# Shaping a nanobody against a Pseudomonas PASTA domain-containing protein

Our target is a PASTA domain-containing protein from Pseudomonas, and the sequence we are working with may be just one domain of it.

Here is the target: MRKLRSIETVGLSVQEILSEFNERAGEFGVTEENLVSVNVTPPSNPIKILDGDKTKDARVQVTIIYWSDR

And here is the starting binder, a nanobody of 118 residues: QVQLQESGGGLVQPGGSLRLSCAASGFTFSDAQMSWVRQAPGEGREWVSSISIKSMILYYADSVKGRFTIARDNVKNTLYLLMDSLKSDDTAVYYCARRDKTKKEDSWGQGTQVTVSS

The two are predicted to dock like this:
Amino acid sequence: MRKLRSIETVGLSVQEILSEFNERAGEFGVTEENLVSVNVTPPSNPIKILDGDKTKDARVQVTIIYWSDR
Amino acid sequence: QVQLQESGGGLVQPGGSLRLSCAASGFTFSDAQMSWVRQAPGEGREWVSSISIKSMILYYADSVKGRFTIARDNVKNTLYLLMDSLKSDDTAVYYCARRDKTKKEDSWGQGTQVTVSS
């Protein structure tokens, strides 16, 4: 039986996250057929990210929910 | 030739912390997407966390979110996995993996063993 799974993605820009996710979705096993939802929220925790050599706070979280048989 | 060498694994009690490192050479580290993948005995490989080439996007599997932190140091060409609140289910060999977006190739290190037991 397949299970619902999630991928938590954080960054500075929803557009950049979605663009990269579209390129990488197959690596995570996410397809149009098993995708359940894409949710955009502020980060649930303070998370630091690198922008070049500088550290910035993440501004956005994108949670991808999908069916997985893994 | 791409080389990835993981270190920092060990034996730790439940609730403990570890920092894994992956020393990288043979490619332009700052241009690579990097991931941590783990494999428990008798099981397939499980993706854990990834960090984008811009270092602005962090990815976590639901099994580790809130407990693990991926980071990279582009000056030292080193990838890190900071593991907190370790559980017995985290026992595995942890591999550093590199994806070159230009070449669409994955490279792996030799792995470092993490054992969480009381």
């Amino acid at each position: 039986m397949r299970k619902l799974r999630s991928i938590e993605t954080v960054g500075l820009s929803v557009q950049e996250i979605l663009s990269e996710f579209n390129e990488r979705a197959g690596e995570f096993g996410v397809t149009e057929e098993n995708l359940v939802s894409v949710n955009v929220t502020p980060p649930s925790n303070p998370i630091k990210i690198l922008d070049g050599d500088k550290t910035k706070d993440a501004r956005v979280q994108v949670t991808i929910i999908y069916w997985s048989d893994r | 030739q791409v080389q990835l060498q993981e270190s920092g694994g060990g034996l730790v009690q439940p609730g403990g912390s570890l920092r894994l490192s992956c020393a990288a050479s043979g490619f332009t580290f700052s241009d690579a997407q990097m991931s941590w993948v783990r494999q428990a005995p008798g099981e397939g490989r499980e993706w854990v966390s990834s960090i984008s080439i811009k270092s602005m996007i962090l990815y976590y599997a639901d099994s580790v979110k809130g407990r693990f932190t991926i980071a990279r140091d582009n000056v030292k060409n080193t990838l890190y996995l900071l593991m907190d609140s370790l559980k017995s289910d985290d026992t595995a060999v942890y591999y550093c993996a590199r994806r070159d977006k230009t070449k669409k190739e994955d490279s792996w290190g030799q792995g470092t063993q993490v054992t969480v037991s009381s």

The site has a helical part, where target residues E16, E20, E23 and E27 lie alongside I17, R24 and F28. It also takes in strands running from R5 to G11 and from K48 to D51. We number each chain sequentially, without an antibody numbering scheme.

Every structure here, and every verdict on whether a mutation helps, hurts or leaves binding alone, is computed rather than measured. Each round makes a mutation in the best design so far, which we call the incumbent.

## 1. I57L

We begin in the binder's CDR2 with I57L. The starting design has no reliably placed complex, so we cannot say what I57 touches. Predicted affinity decreases, and we keep the starting design. The mutant's placement is just as uncertain, which leaves us no contacts to explain why moving a branch in the side chain matters.

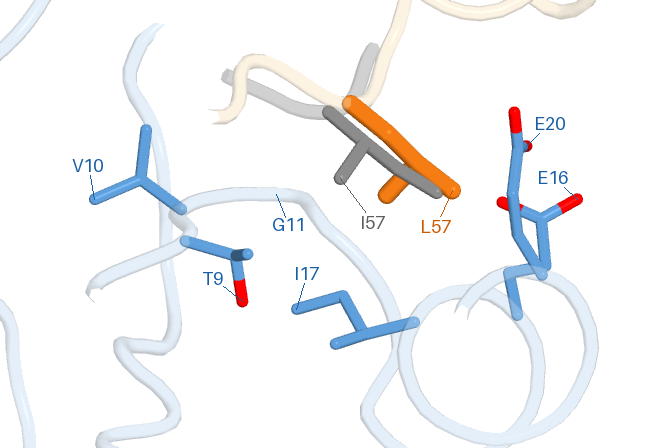
The I57L mutation, with the old side chain in gray, the new one in orange, and target residues including E16, I17 and E20 in blue. Only one of the repeated predictions is pictured each time, with dashes for its possible hydrogen bonds; the text goes by what most predictions agree on, which may be fewer bonds.

## 2. I57H

Now I57H puts a polar ring in place of that isoleucine, whose partners are still unknown. The mutation is predicted to be tolerated, and the incumbent stays. Again the model cannot settle on how the proteins meet.

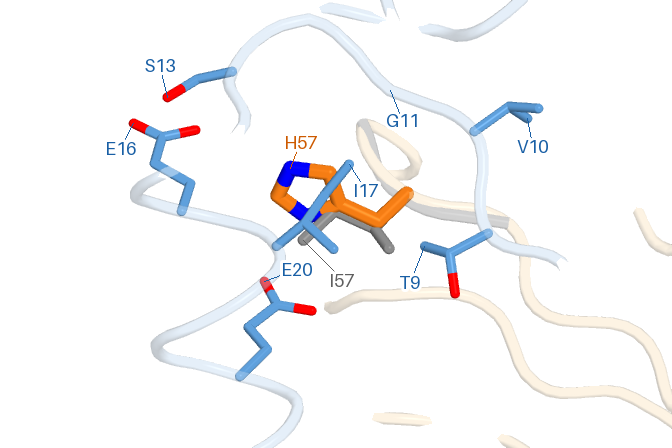
I57H, shown with target residues including S13, E16, I17 and E20.

## 3. I57N

What about a small amide? I57N starts from the same unplaced isoleucine. Predicted affinity is about unchanged, so we do not carry it forward. N57 does acquire modelled contacts, resting against target I17 and hydrogen bonding to E20, but plausible contacts alone do not make a better design.

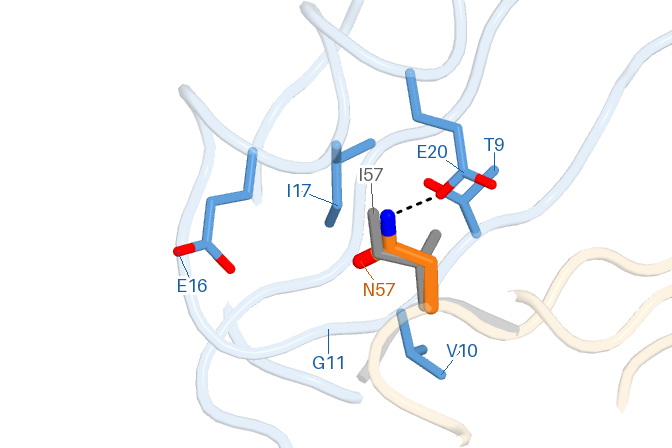
I57N beside target residues T9 to G11, E16, I17 and E20.

## 4. M56R

We move next door in CDR2 for M56R, replacing a methionine that also has no dependable contacts. Predicted affinity increases sharply, and this becomes the incumbent. R56 lies against target E16 and forms salt bridges with E16 and D51. A long, positive side chain reaching between the helix and a strand plausibly helps fix the nanobody in place.

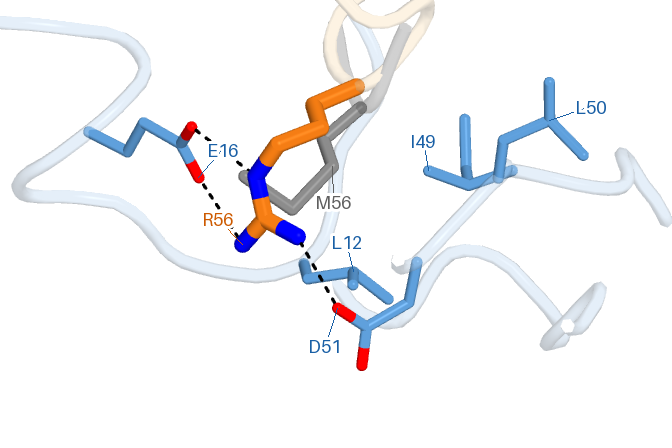
M56R with target residues L12, E16, I49, L50 and D51.

## 5. I57T

With R56 in place, binder I57 nestles against target E16, I17 and E20. I57T makes it smaller and more polar. By the model, this design is less likely to bind, and we keep isoleucine.

T57 still meets I17 and hydrogen bonds to E20, while binder R56 gains packing against target D51. But position 57 gives up its packing on E16 and E20, and binder K65 loses hydrogen bonds to target S44 and N45. The new interactions apparently do not repay those losses.

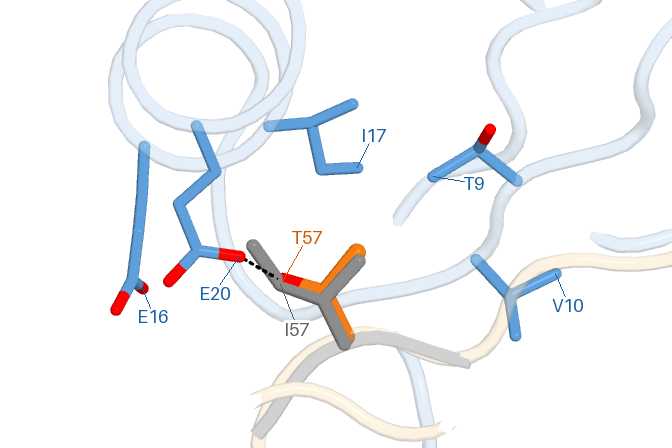
I57T near target residues T9, V10, E16, I17 and E20.

## 6. S50Y

S50Y puts a large aromatic ring on a CDR2 position where serine makes no lasting contact with the target. The mutation is predicted to be severely damaging, and we drop it. The complex no longer has a dependable arrangement. Tyrosine may crowd the interface or disturb the loop, but we have no contacts to tell us.

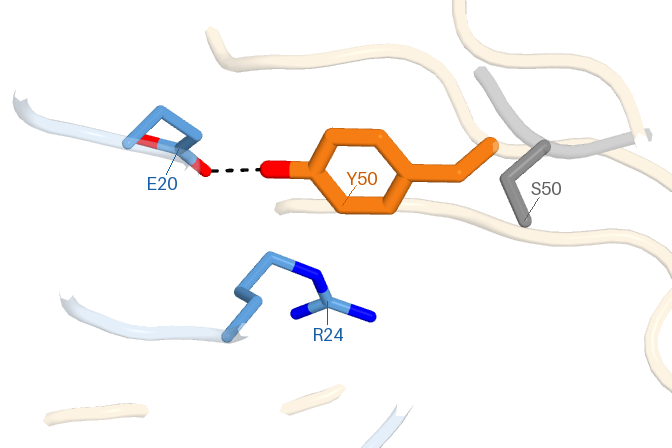
S50Y, shown with target residues E20 and R24.

## 7. S55F

Binder S55, also in CDR2, sits against target L50, and S55F offers that leucine a hydrophobic partner. Predicted affinity decreases steeply, so serine stays. F55 only grazes target I49 and L50, and binder K65 loses its hydrogen bond to target N45. The ring probably cannot settle where the small serine fits.

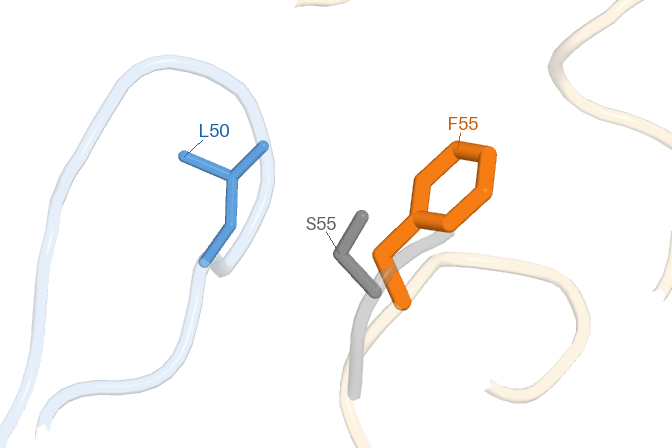
S55F beside target residue L50.

## 8. S52Y

S52Y enlarges a CDR2 serine that just brushes target E20. The model finds the result far less likely to bind, and the incumbent stands. Y52 does press against target E20 and R24. However, binder Y59 loses its hydrogen bond and packing with E20, and the bond from binder K65 to target N45 goes too. The new tyrosine seems to gain its contacts by displacing a better-placed neighbor.

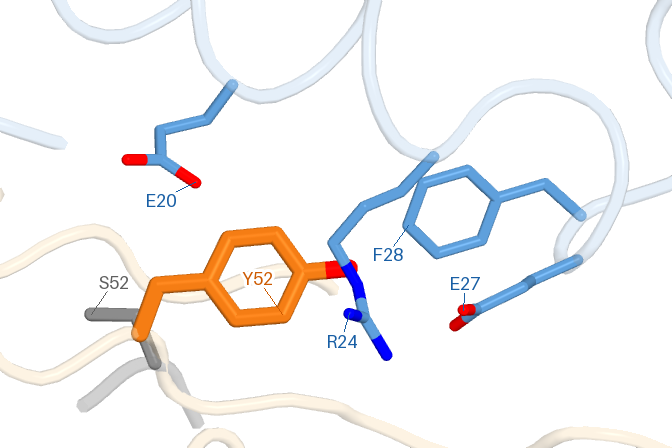
S52Y with target residues E20, R24, E27 and F28.

## 9. I57F

We return to the isoleucine lying against target E16, I17 and E20, this time with I57F. Predicted affinity decreases greatly, and we keep I57. The model can no longer place the binder with confidence, which suggests that a rigid phenyl ring fits poorly against this part of the helix.

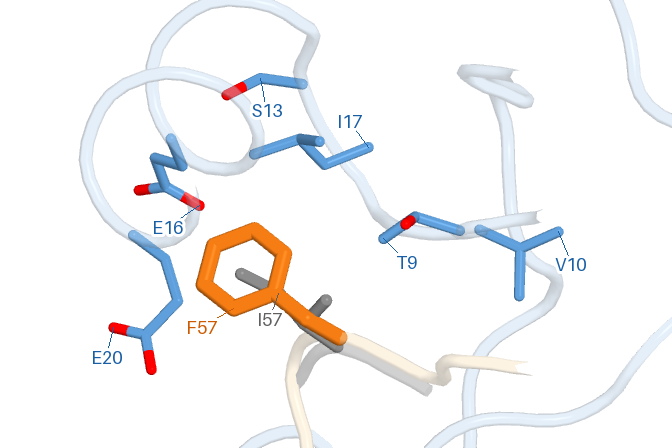
I57F among target residues including E16, I17 and E20.

## 10. R99H

Over in CDR3, R99 leans on target E27 and forms a salt bridge with it. R99H shortens the side chain and removes most of its charge. This is predicted to be tolerated, with no gain to carry forward. H99 makes only glancing contact with target R24 and E27, so the salt bridge appears dispensable.

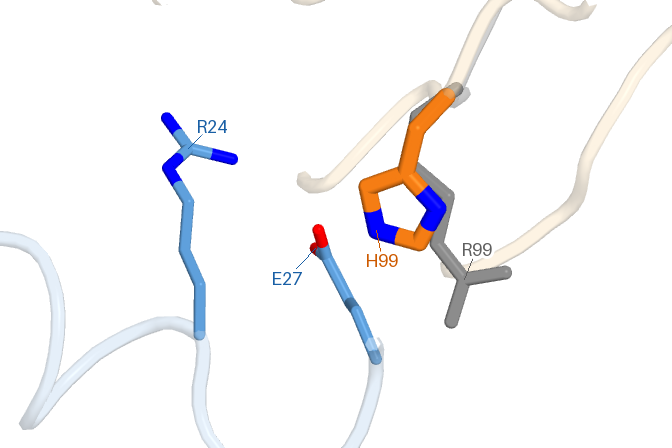
R99H near target residues R24 and E27.

## 11. D106L

D106L replaces a CDR3 aspartate that has no persistent partner on the target. The mutation is predicted to be advantageous, and it joins M56R in the incumbent.

L106 itself only skims target E27, but its surroundings shift. Binder Q33 moves its hydrogen bond from target R24 to E20, binder S35 picks up R24, and binder R99 bonds to the backbone of target E23. Removing a negative charge near an acidic helix may allow this rearrangement. Notice that binder K65 loses target N45 here too, so that loss alone is unlikely to explain the earlier setbacks.

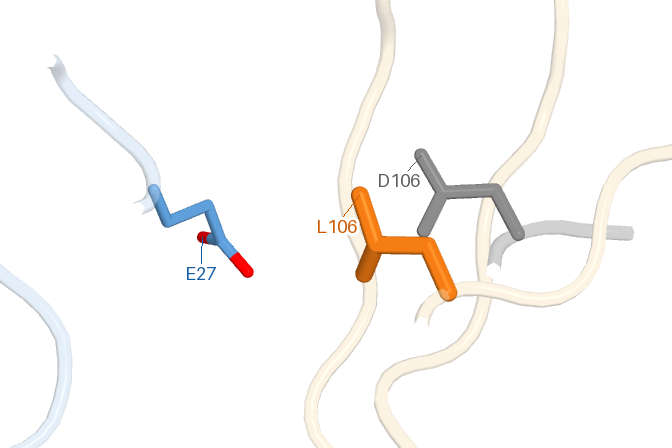
D106L beside target residue E27.

## 12. Q33D

In CDR1, Q33 now hydrogen bonds to target E20 and rests on R24. Q33D makes it shorter and negative. Predicted affinity holds about level, and glutamine stays. D33 keeps the packing and adds a salt bridge to R24, but it sits near the negative E20, and binder S35 loses its bond to R24. The gains and costs plausibly cancel.

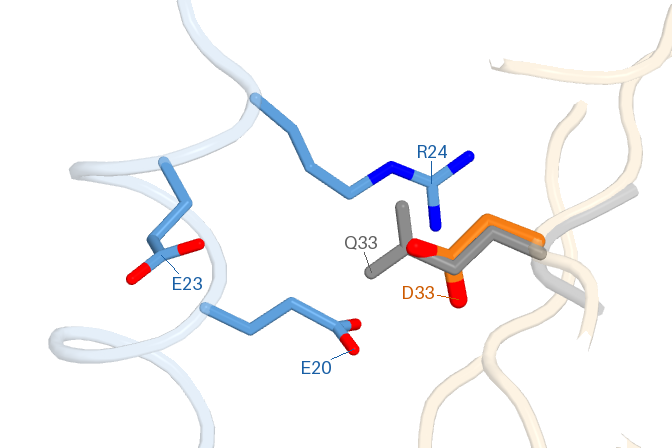
Q33D with target residues E20, E23 and R24.

## 13. R56Y

R56Y puts a neutral aromatic in place of the CDR2 arginine that lies on target E16 and pairs with the charges of E16 and D51. By the model, binding becomes much less likely, so we keep arginine.

Y56 makes only faint contacts with target V10 to L12, E16 and I49 to D51. Binder S55 also loses its backbone hydrogen bond with target L50, and binder D62 loses its packing on target R5. The bulky ring may be unseating the wider interface.

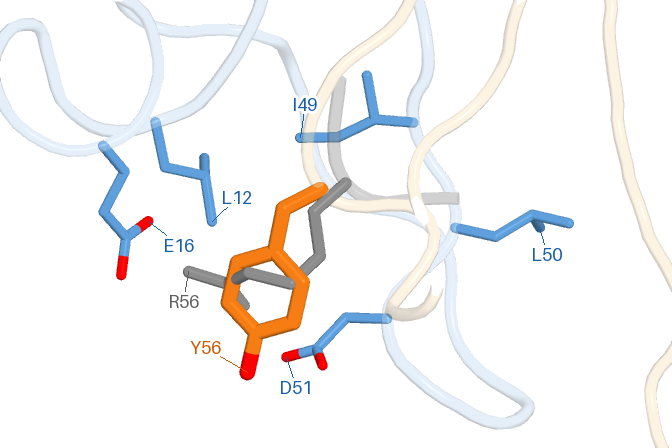
R56Y among target residues L12, E16, I49, L50 and D51.

## 14. L58V

CDR2 residue L58 pairs its backbone with that of target V10, while its side chain tucks against V10 and I49. L58V shortens it by a carbon. Predicted affinity decreases, and leucine stays. V58 preserves the backbone hydrogen bond but loses the packing, presumably because it cannot reach across this hydrophobic patch.

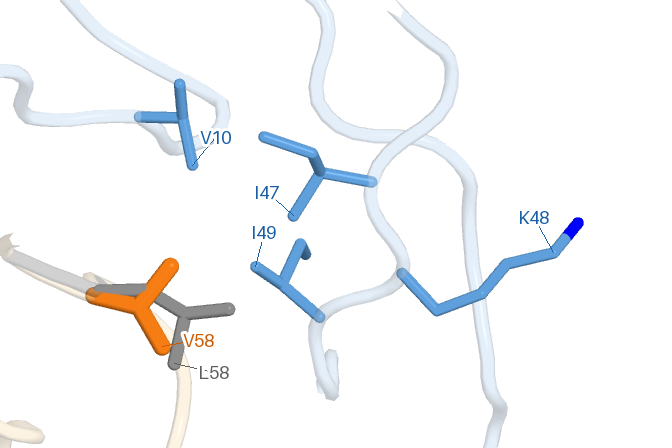
L58V near target residues V10, I47, K48 and I49.

## 15. R99N

In the current incumbent, binder R99 hydrogen bonds to the backbone of target E23 and lies near another positive residue, target R24. We try R99N. The design is about as likely to bind, by the model, and is not adopted. N99 hydrogen bonds to target E27, and binder K65 regains its bond to target N45. Once more, position 99 seems not to need a charge.

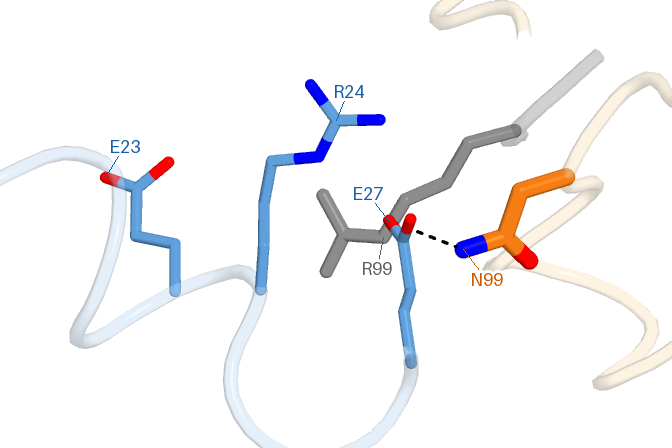
R99N with target residues E23, R24 and E27.

## 16. R56H

R56H brings a smaller, polar ring to the position where arginine bridges target E16 and D51. The mutation is predicted to be tolerated, though the incumbent keeps R56. H56 lightly touches target V10 to L12, E16, I49 and L50, with no salt bridge.

So those bridges cannot be the whole story. Unlike tyrosine, histidine leaves the backbone bond between binder S55 and target L50 intact, which may account for their difference. The contacts do not tell us why it serves better than the original methionine.

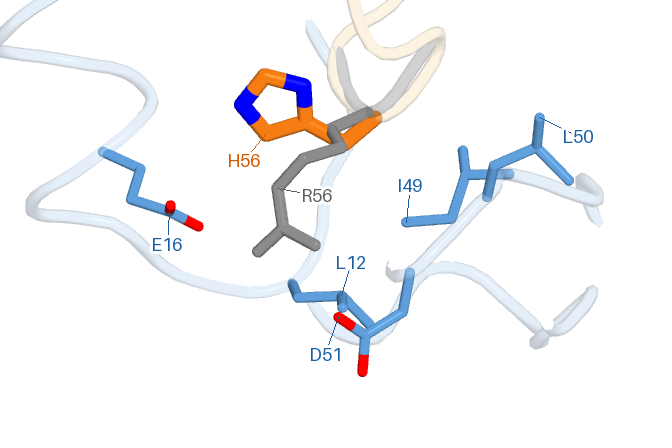
R56H beside target residues L12, E16, I49, L50 and D51.

## 17. L58R

L58R places a long, charged side chain where the binder's leucine covers target V10 and I49. We see a large decrease in predicted affinity, and the incumbent holds. R58 keeps the backbone bond to V10 but loses the packing, and binder S55 loses its backbone bond with target L50. A charge probably suits this greasy patch poorly, and the disturbance to S55 may explain why arginine costs more than valine.

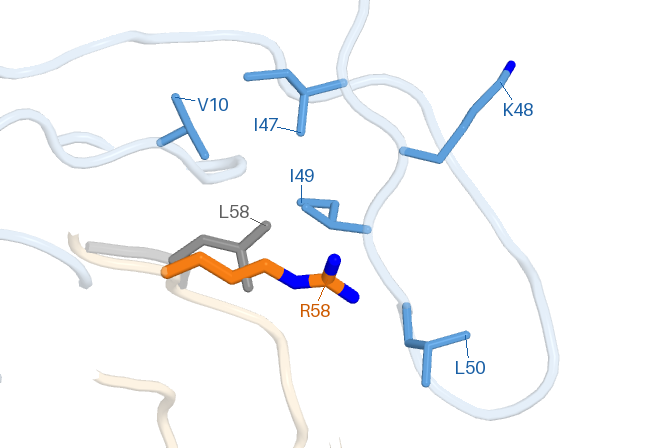
L58R with target residues V10 and I47 to L50.

## 18. K54G

K54G removes the side chain of a CDR2 lysine that only brushes target L50. Predicted affinity increases, and we have a new incumbent. G54 touches L50 just as lightly, so the contacts do not explain the gain. Perhaps glycine lets the loop turn more comfortably.

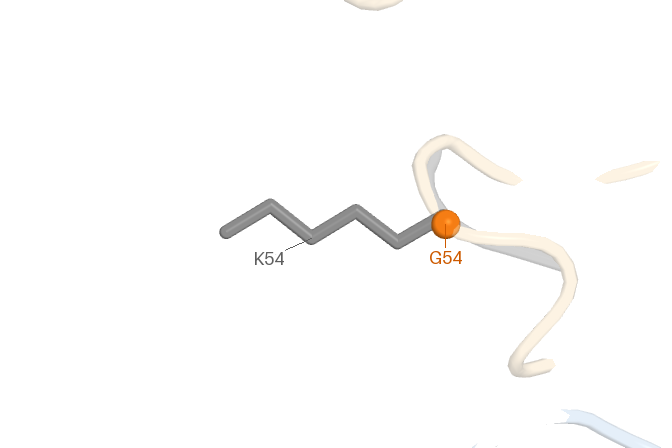
K54G, with no target residue close enough to be drawn.

## What this target asks of a binder

Our best design carries K54G, M56R and D106L. By the model, it is far more likely to bind than the starting nanobody, and its interface is predicted with confidence.

Here is its sequence: QVQLQESGGGLVQPGGSLRLSCAASGFTFSDAQMSWVRQAPGEGREWVSSISIGSRILYYADSVKGRFTIARDNVKNTLYLLMDSLKSDDTAVYYCARRDKTKKELSWGQGTQVTVSS

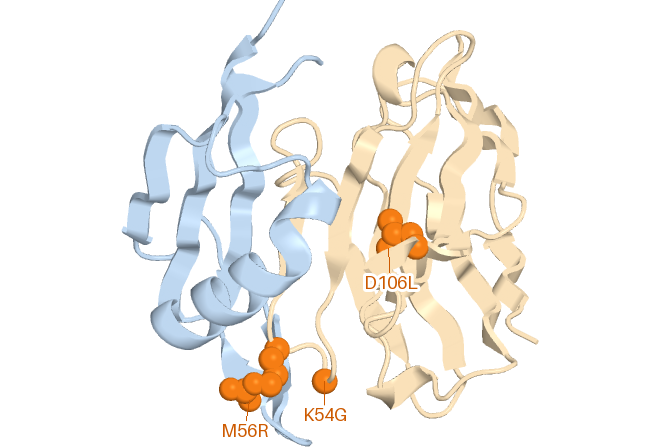
The whole final complex, with the target in pale blue, the binder in pale orange, and side chains that differ from the start as orange spheres.

The predictions favor an interface built around CDR2 and the framework that follows it. Binder S55, L58, Y60 and D62 form backbone hydrogen bonds with target L50, V10, E8 and S6, respectively. Binder W47 covers target I7 and F28, while Y59 meets target T9, E20 and F28. Acidic binder residues add salt bridges, E46 and D62 to target R5 and E43 to target R70. Neither Y59 nor these framework positions are mutated here, so their roles rest on the modelled structure alone.

Within CDR2, the predictions favor glycine at 54, a small serine at 55, and arginine at 56 facing target E16 and D51, with histidine a workable substitute. They favor isoleucine at 57 against the helix, and leucine at 58 for its hydrophobic reach to target V10 and I49.

Along the rest of the helix, the model is more forgiving. Binder position 33 accepts glutamine or aspartate, and 99 accepts arginine, histidine or asparagine. At 106, near target E27, leucine is preferred to a negative charge.

What should we avoid? The predictions go against the bulky rings tried in CDR2, namely tyrosine at 50, 52 and 56 and phenylalanine at 55 and 57. They also go against threonine at 57 and a shorter or positively charged residue at 58. Above all, they favor side chains that let CDR2 lie close to the target with its backbone pairing and hydrophobic packing intact.